Tuning a nanobody against an acyl-CoA thioesterase

The target was an acyl-CoA thioesterase from Halobacteria, possibly one domain of it: MDHPDLHYESAVEVRYSDLDTFGHVNNAVYATLCEEARVDYFRDVFDLGVHDISFVVARMELDYRKAIPDVGDVTIAVGITGFGRTSFTMGYELRYGDDVVATAETVQVAVDEAGEPIEVPTEWRDQVAAARTRADDA

The starting nanobody, numbered sequentially along its chain: QVQLQESGGGLVQAGGSLRLSCVASGRSISDFLMVWFRQAPGKERKFVAAIFEFITFYAESVKGRFTISRDNAKNTVHLQMNSLKPEDTAVYYCHSDDFREMENYWGKGTQVTVSS

Predicted complex (target, then binder):
């Protein structure tokens, strides 16, 4: 995909229980795959676990391109595509084999323990830039 | 480029109400996180309320008293402030957070003064 911001890749397994009655991955599962890739991204790019991350997903857009016809790995290219003061966007490209099966975008609002919007950590901008540089050198 | 203009501030007695408006020009606010902040004299600017789509956020000190809303057709965000207290006295600022670009915009502010 020609998305320069999507330098990180995650692989997430689709299991038999994810298939619908037509033998294809249920459309709701695509959002779950994006969430798993986001968790992997935060762990690997920011060194943050699921308990260290505080944000609210305020919007998700999914474009379904092809059905995922069986179990196996979905490869997800993912990354932060924009930073606001208290919010940030992430993009996702989902592949099954050679096929792009979906694209997505999420908007997240960083929040504290009380649920109040807070500034996105300033170090994230440098950490994202470093991660993109490592991917470009590969 | 977004420009923000607040209005609706003024002097009000404790227990009263005011409705603030923030009109945006330049681009549609429908895809932005729109935020109200306030700043009392000699204090840091503090979060009051925010809205994105139908999702709202409120500071604990204003929950149940303030309501944020938006009117996308008029490119406007409102803050309905009820049961006002002297502690609510501040300059109120409208802020837009363009999460697709590294830009955010501030209004000039509107003074709210709540007397005992």
């Amino acid at each position: 995909m020609d998305h320069p911001d999507l330098h990180y890749e995650s692989a997430v397994e689709v299991r038999y229980s994810d298939l619908d009655t037509f033998g294809h991955v249920n459309n709701a599962v695509y959002a779950t795959l994006c969430e798993e890739a986001r968790v992997d991204y935060f762990r690997d790019v920011f060194d943050l676990g699921v308990h260290d991350i505080s944000f609210v997903v305020a919007r998700m857009e999914l474009d379904y391109r092809k059905a995922i016809p069986d179990v196996g790995d979905v490869t997800i290219a993912v990354g932060i595509t924009g930073f606001g003061r208290t919010s940030f966007t992430m993009g996702y490209e989902l592949r099954y084999g050679d096929d792009v099966v979906a694209t997505a975008e999420t908007v997240q609002v960083a929040v504290d323990e009380a649920g109040e919007p807070i500034e996105v950590p300033t170090e994230w901008r440098d950490q994202v830039a470093a991660a993109r540089t490592r991917a470009d050198d590969a | 480029q977004v420009q923000l203009q607040e209005s609706g501030g003024g002097l009000v007695q404790a227990g009263g109400s005011l409705r603030l408006s923030c009109v945006a020009s330049g681009r549609s606010i429908s895809d932005f996180l729109m935020v109200w902040f306030r700043q009392a004299p000699g204090k840091e600017r503090k979060f009051v309320a925010a809205i994105f789509e139908f999702i709202t956020f409120y500071a604990e000190s204003v929950k149940g008293r303030f309501t944020i809303s938006r009117d996308n057709a008029k490119n406007t965000v409102h803050l309905q402030m009820n049961s006002l207290k002297p502690e609510d006295t501040a300059v109120y600022y409208c802020h837009s957070d363009d999460f697709r670009e590294m830009e955010n915009y501030w209004g000039k502010g509107t003074q709210v003064t709540v007397s005992s």

Every structure and outcome here reflects a computer's prediction of the interface, and none was measured in a lab.

The first mutant was M102D, in the nanobody's CDR3, where methionine lay against the target's R125. Predicted binding was stronger, and it became the running best. The aspartate formed a salt bridge with R125 and touched the target's F83, so a negative charge probably suited this spot better than a greasy chain.

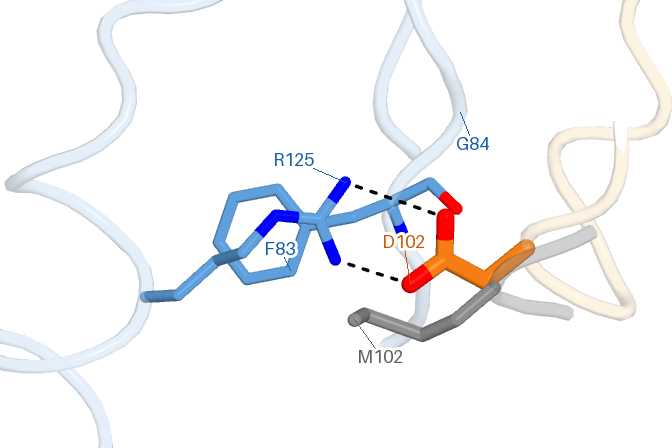
M102D near the target's F83, G84 and R125, with the old side chain gray, the new one orange and target residues blue. Each close-up shows one of several predicted models, with close polar atoms joined by dashes; the description keeps to bonds found in a majority of the models.

D31Y/A59D/D97S altered all three binding loops. Nanobody residues D31 and A59 only grazed the target's R59 and E116, respectively, while D97 sat against target G84 and R85 and hydrogen-bonded to R85, T86 and S87. Predicted binding was far weaker, and no reliable complex emerged. Losing the D97 bonds was a plausible cause, though the substitutions could not be separated.

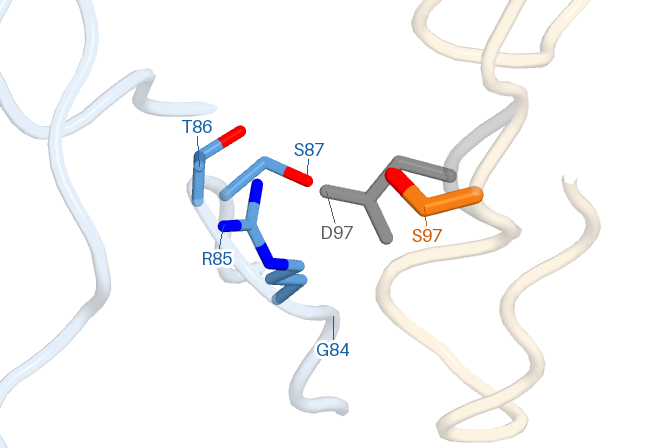
D97S laid onto the earlier pose, beside target residues G84 to S87.

Next came F52I/F57L/D102Q. In CDR2, F52 covered the target's A58, R59 and V107, and F57 its V56, V109 and P117; D102 paired with its R125. The combination was predicted to be very harmful, leaving the binder's placement uncertain. Removing two rings and a charge together may have cost too much.

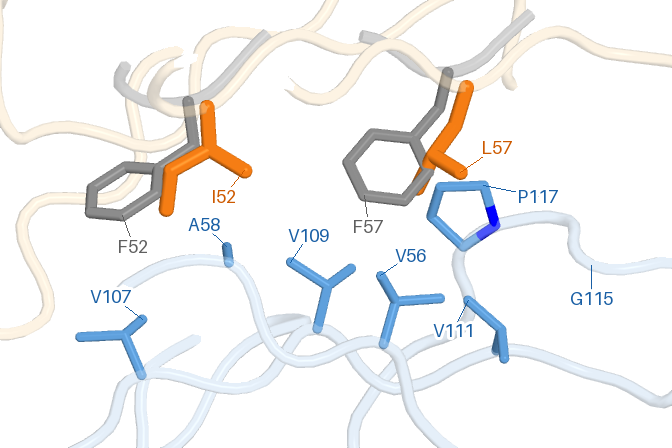
F52I and F57L with target V56, A58, V107, V109 and P117.

D31Q/L33G/D97N changed the lightly engaged D31, the CDR1 leucine resting on target V109, and the hydrogen-bonding D97. It was predicted to impair binding severely, and the model found no convincing arrangement. Glycine offers no side chain for packing and asparagine lacks aspartate's charge, so either could have contributed.

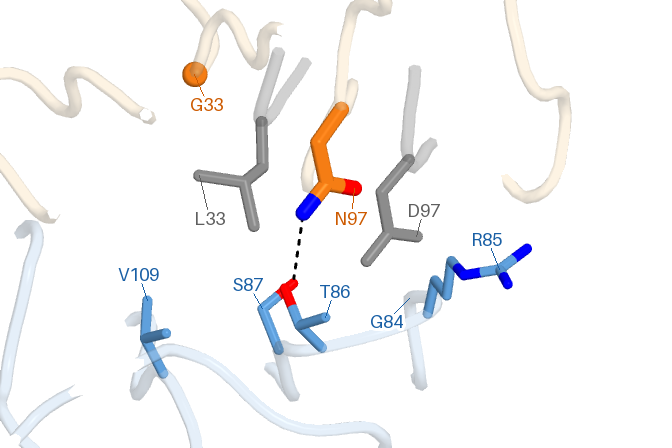
L33G and D97N near the target's V109 and G84 to S87.

D97Y changed only the aspartate bonded to the target's G84–S87 turn. Predicted binding fell sharply, with no trustworthy pose. A bulky ring probably could not reproduce the bonds that a compact carboxylate made there.

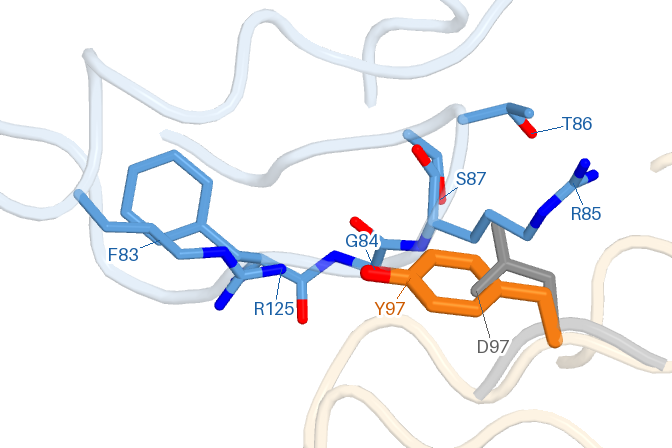
D97Y overlaid on the earlier pose, with target F83 to S87 and R125.

E53D/I55V shortened two CDR2 side chains, one salt-bridged to target R59 and the other touching target A58. The pair was predicted to improve binding and joined the running best. Both contacts persisted, so they did not explain the gain.

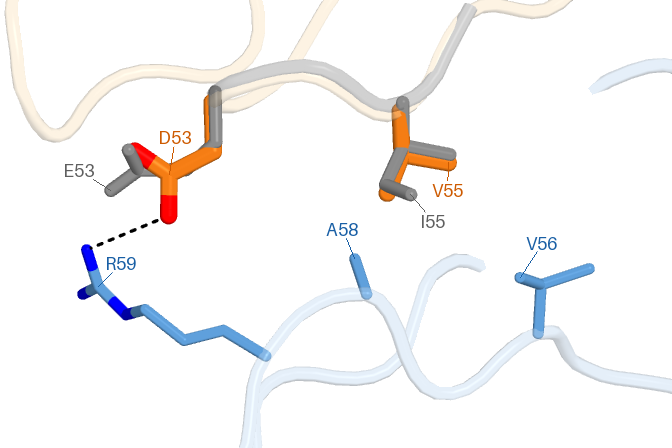
E53D and I55V beside the target's V56, A58 and R59.

F52N/H95G/D97G replaced the ring over target A58, R59 and V107, a CDR3 histidine that brushed target R85, and the aspartate at the turn. Predicted binding was much weaker, and the complex could not be placed with confidence. Lost packing, lost hydrogen bonds and a floppier CDR3 were all possible reasons.

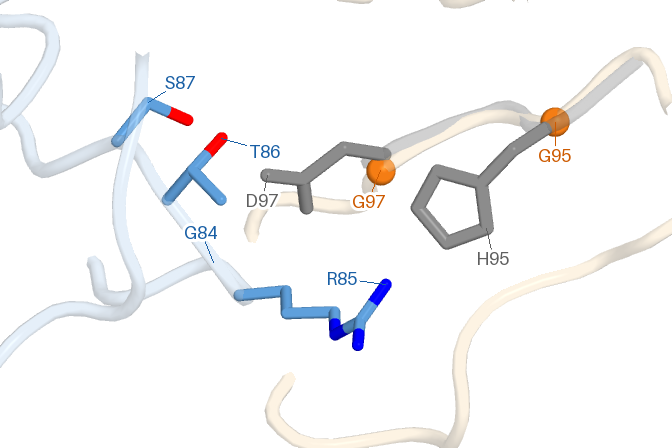
H95G and D97G laid onto the earlier pose, near target G84 to S87.

Then came D31E/F52L/E101N. By now D31 formed a salt bridge with target R59, F52 still covered the same patch, and E101 had no lasting contact. The mutant was predicted to be helpful and became the running best. E31 let go of the target, L52 kept A58 and R59 but not V107, and N101 skimmed target F83. Backbone hydrogen bonds appeared from nanobody S30 to target R59 and from nanobody D102 to target F83. Closer backbone seating may have helped, but no single substitution could be credited.

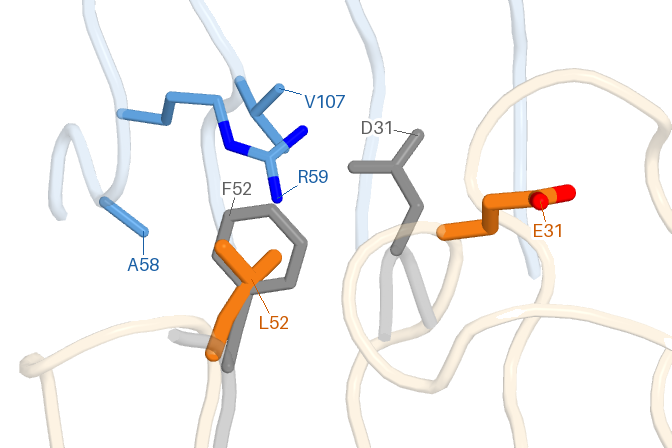
D31E and F52L with the target's A58, R59 and V107.

L52D/Y58H/D102R changed the leucine on target A58 and R59, a CDR2 tyrosine at the edge of target E116, and the aspartate holding target F83 and R125. It was predicted to impair binding greatly, and no dependable pose remained. An arginine facing R125, or a charge in place of leucine's packing, could have been responsible.

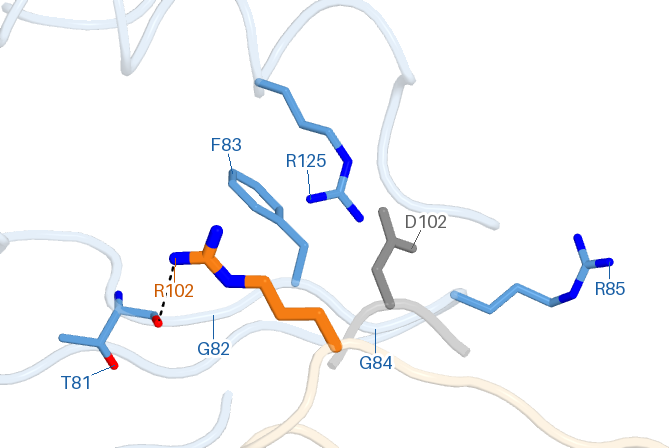
D102R near the target's F83, G84, R85 and R125.

F99Y added a hydroxyl to the CDR3 ring lying on target T89 and V107. Predicted binding was weaker. Tyrosine kept those contacts and reached target S87, and nanobody L52 regained V107, but both recent backbone bonds disappeared, as did the L33 contact with target V109. The extra group seemed to nudge the binder out of register.

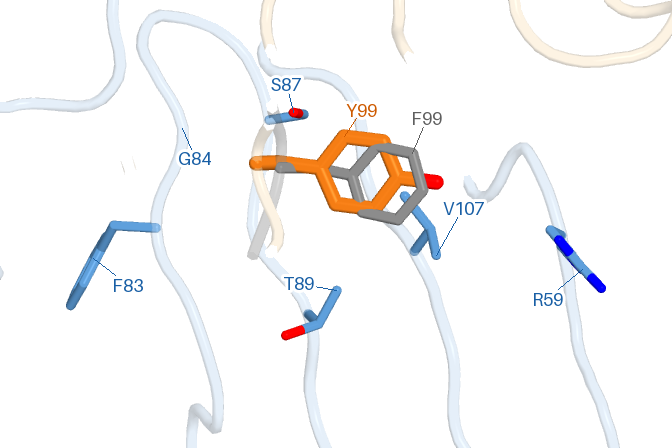
F99Y among target residues F83, S87, T89 and V107.

D97F put a phenyl ring in place of the aspartate bonded to the target's turn. This was predicted to be harmful. The ring settled on target G82, F83 and G84 and the binder shifted, bringing its F37 against target R85 and T86 and its R45 near the like-charged R85. Its S30, L33 and F47 lost their holds on target R59, V109 and E116. The aspartate apparently helped position the whole binder.

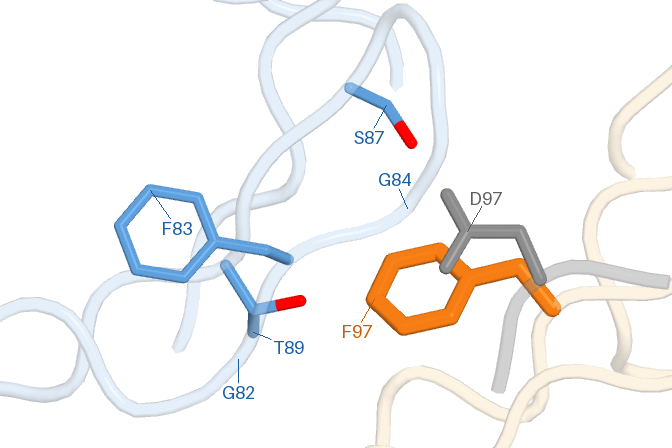
D97F with the old binder laid onto the new pose, near target G82, F83 and G84.

In S30T/F54S/N104E, only S30 had a steady contact beforehand, its backbone bond to target R59. Predicted binding was stronger, and this mutant took over as the running best. T30 kept the bond, S54 stayed clear of the target, and E104 in CDR3 formed a salt bridge with target R85. That charge pair was the likeliest reason, though it was not tested alone.

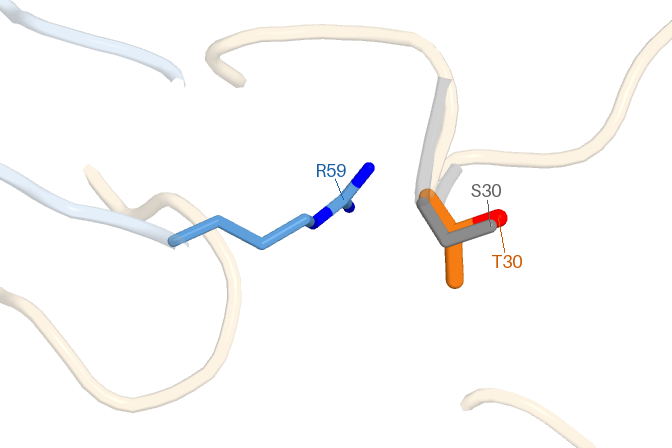
S30T beside the target's R59.

L33G/D53E/E104Y changed the residue on target V109 and the acids paired with target R59 and R85. Predicted binding dropped steeply. G33 lost contact, E53 merely leaned on R59, and Y104 lay on target G84 and R85 while hydrogen-bonding to R125. Nanobody T30, L52 and F99 also lost contacts. The tyrosine's gains, and a new backbone bond from nanobody E60 to target E116, apparently could not replace the packing and salt bridges.

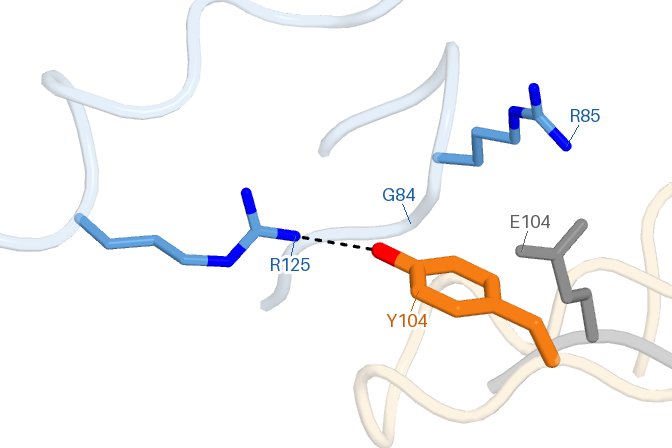
E104Y with the target's G84, R85 and R125.

F99Q swapped the ring on target T89 and V107 for a polar chain. It was predicted to impair binding. Glutamine hydrogen-bonded to target S87 and, through its backbone, to F83, but left V107. Nanobody D102 came away from F83, and T30 lost its bond to R59. New polar contacts seemed a poor trade for the ring's fit.

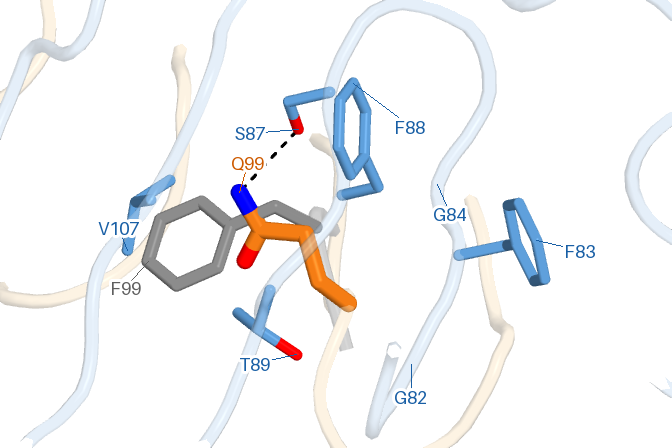
F99Q near target F83, S87, T89 and V107.

L52F/V55P/F99L altered the residues on target A58 and R59, along with that same ring. The result was predicted to be very harmful. F52 reached target V107 and P55 stayed on A58, but L99 only brushed its surroundings. Nanobody D97 gained a salt bridge with target R85 while losing its bonds to the R85 and T86 backbone. An underfilled site at 99 may have unsettled CDR3, though proline could also have strained CDR2.

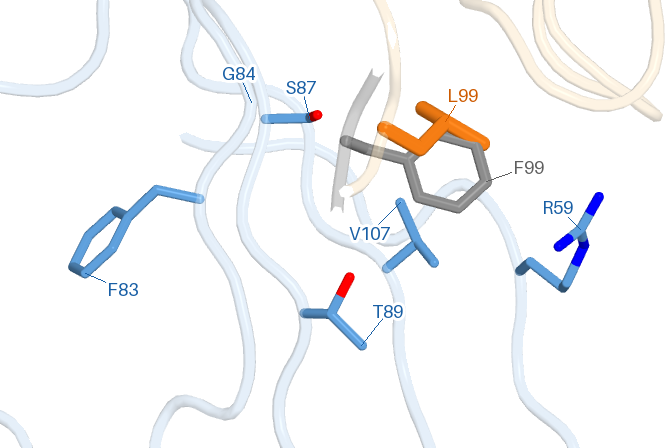
F99L with target R59, F83, S87, T89 and V107.

L52V trimmed the side chain touching target A58 and R59. It was predicted to be harmless, with no real gain, so the running best kept leucine. Valine touched only A58, suggesting that packing on R59 from here was dispensable.

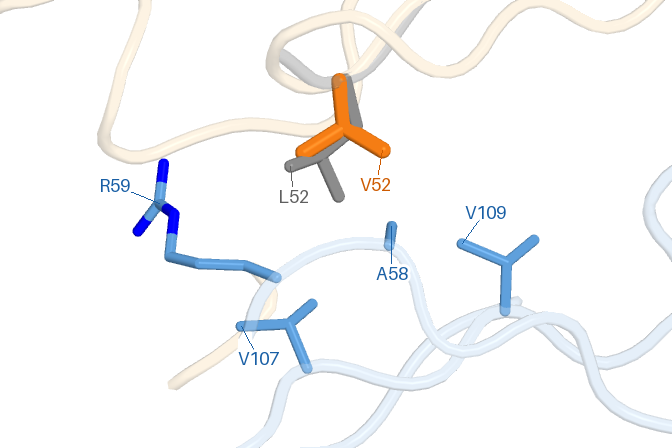
L52V beside the target's A58, R59 and V107.

T30S/N101S/D102G changed the residue backbone-bonded to target R59, the asparagine skimming target F83, and the aspartate engaging F83 and R125. Predicted binding was essentially unchanged, and the running best stood. The salt bridge vanished, but S30 and G102 kept their backbone bonds, and nanobody F99 and R100 gained others to target G84 and F83. These may have made up for the lost charge.

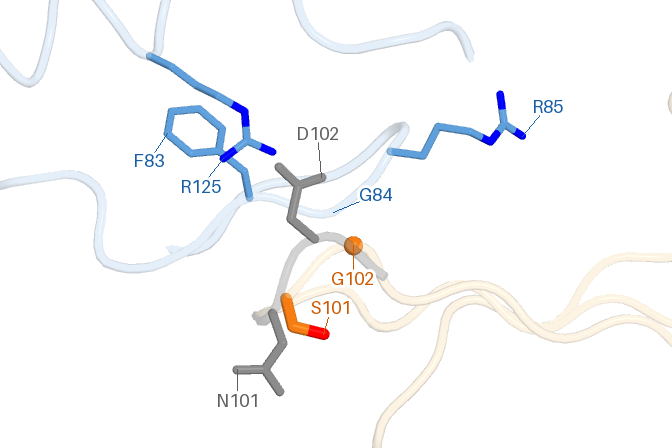
N101S and D102G near target F83, G84 and R125.

V55I/D97G/D102E replaced the valine on target A58 and the aspartates at the target's turn and R125. Predicted binding was weaker. I55 kept A58, and E102 kept R125 but lost F83. G97 made no steady contact, and nanobody L33 left target V109, although F99 and R100 added backbone bonds. The missing D97 network was again a likely cause.

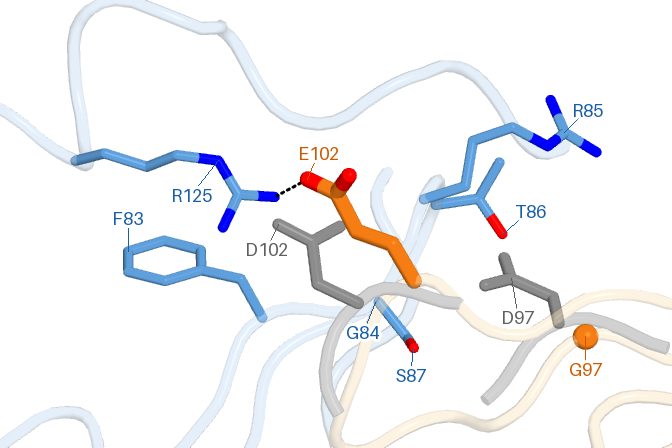
D97G and D102E with target F83 to S87 and R125.

The best design overall carried S30T/D31E/F52L/E53D/F54S/I55V/E101N/M102D/N104E. It had a confidently modelled interface and was predicted to bind far more strongly than the start.

Its sequence was: QVQLQESGGGLVQAGGSLRLSCVASGRSITEFLMVWFRQAPGKERKFVAAILDSVTFYAESVKGRFTISRDNAKNTVHLQMNSLKPEDTAVYYCHSDDFRNDEEYWGKGTQVTVSS

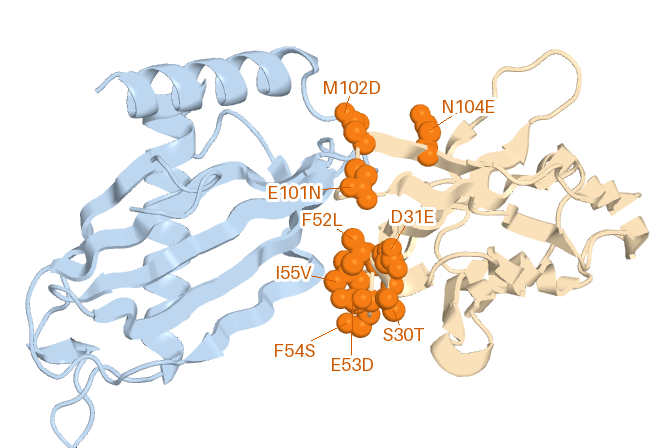
The final complex, with the target pale blue, the binder pale orange and side chains that differ from the start as orange spheres.

For this target, the predictions favor an aspartate at binder position 97, hydrogen-bonded to the turn at target R85 and T86, and a phenylalanine at 99, lying on target T89 and V107. Every mutant that replaced either fared worse. They also favor keeping the binder's L33 and F57 over the hydrophobic strands around target V109 and its F47 by target P117, though none of these was tested alone. At 52, a modest nonpolar leucine or valine on target A58 was enough, with valine alongside at 55.

Around that core, the predictions favor acids facing the target's arginines: binder D53 with R59, E104 with R85 and D102 with R125, while binder R100 pairs with target E105. The charge at 102 appeared expendable when CDR3 gained backbone bonds near target F83. They argue against rings at 97 and a hydroxyl or polar chain at 99, and less certainly against glycine at 33, polar residues at 52 and a positive charge facing R125.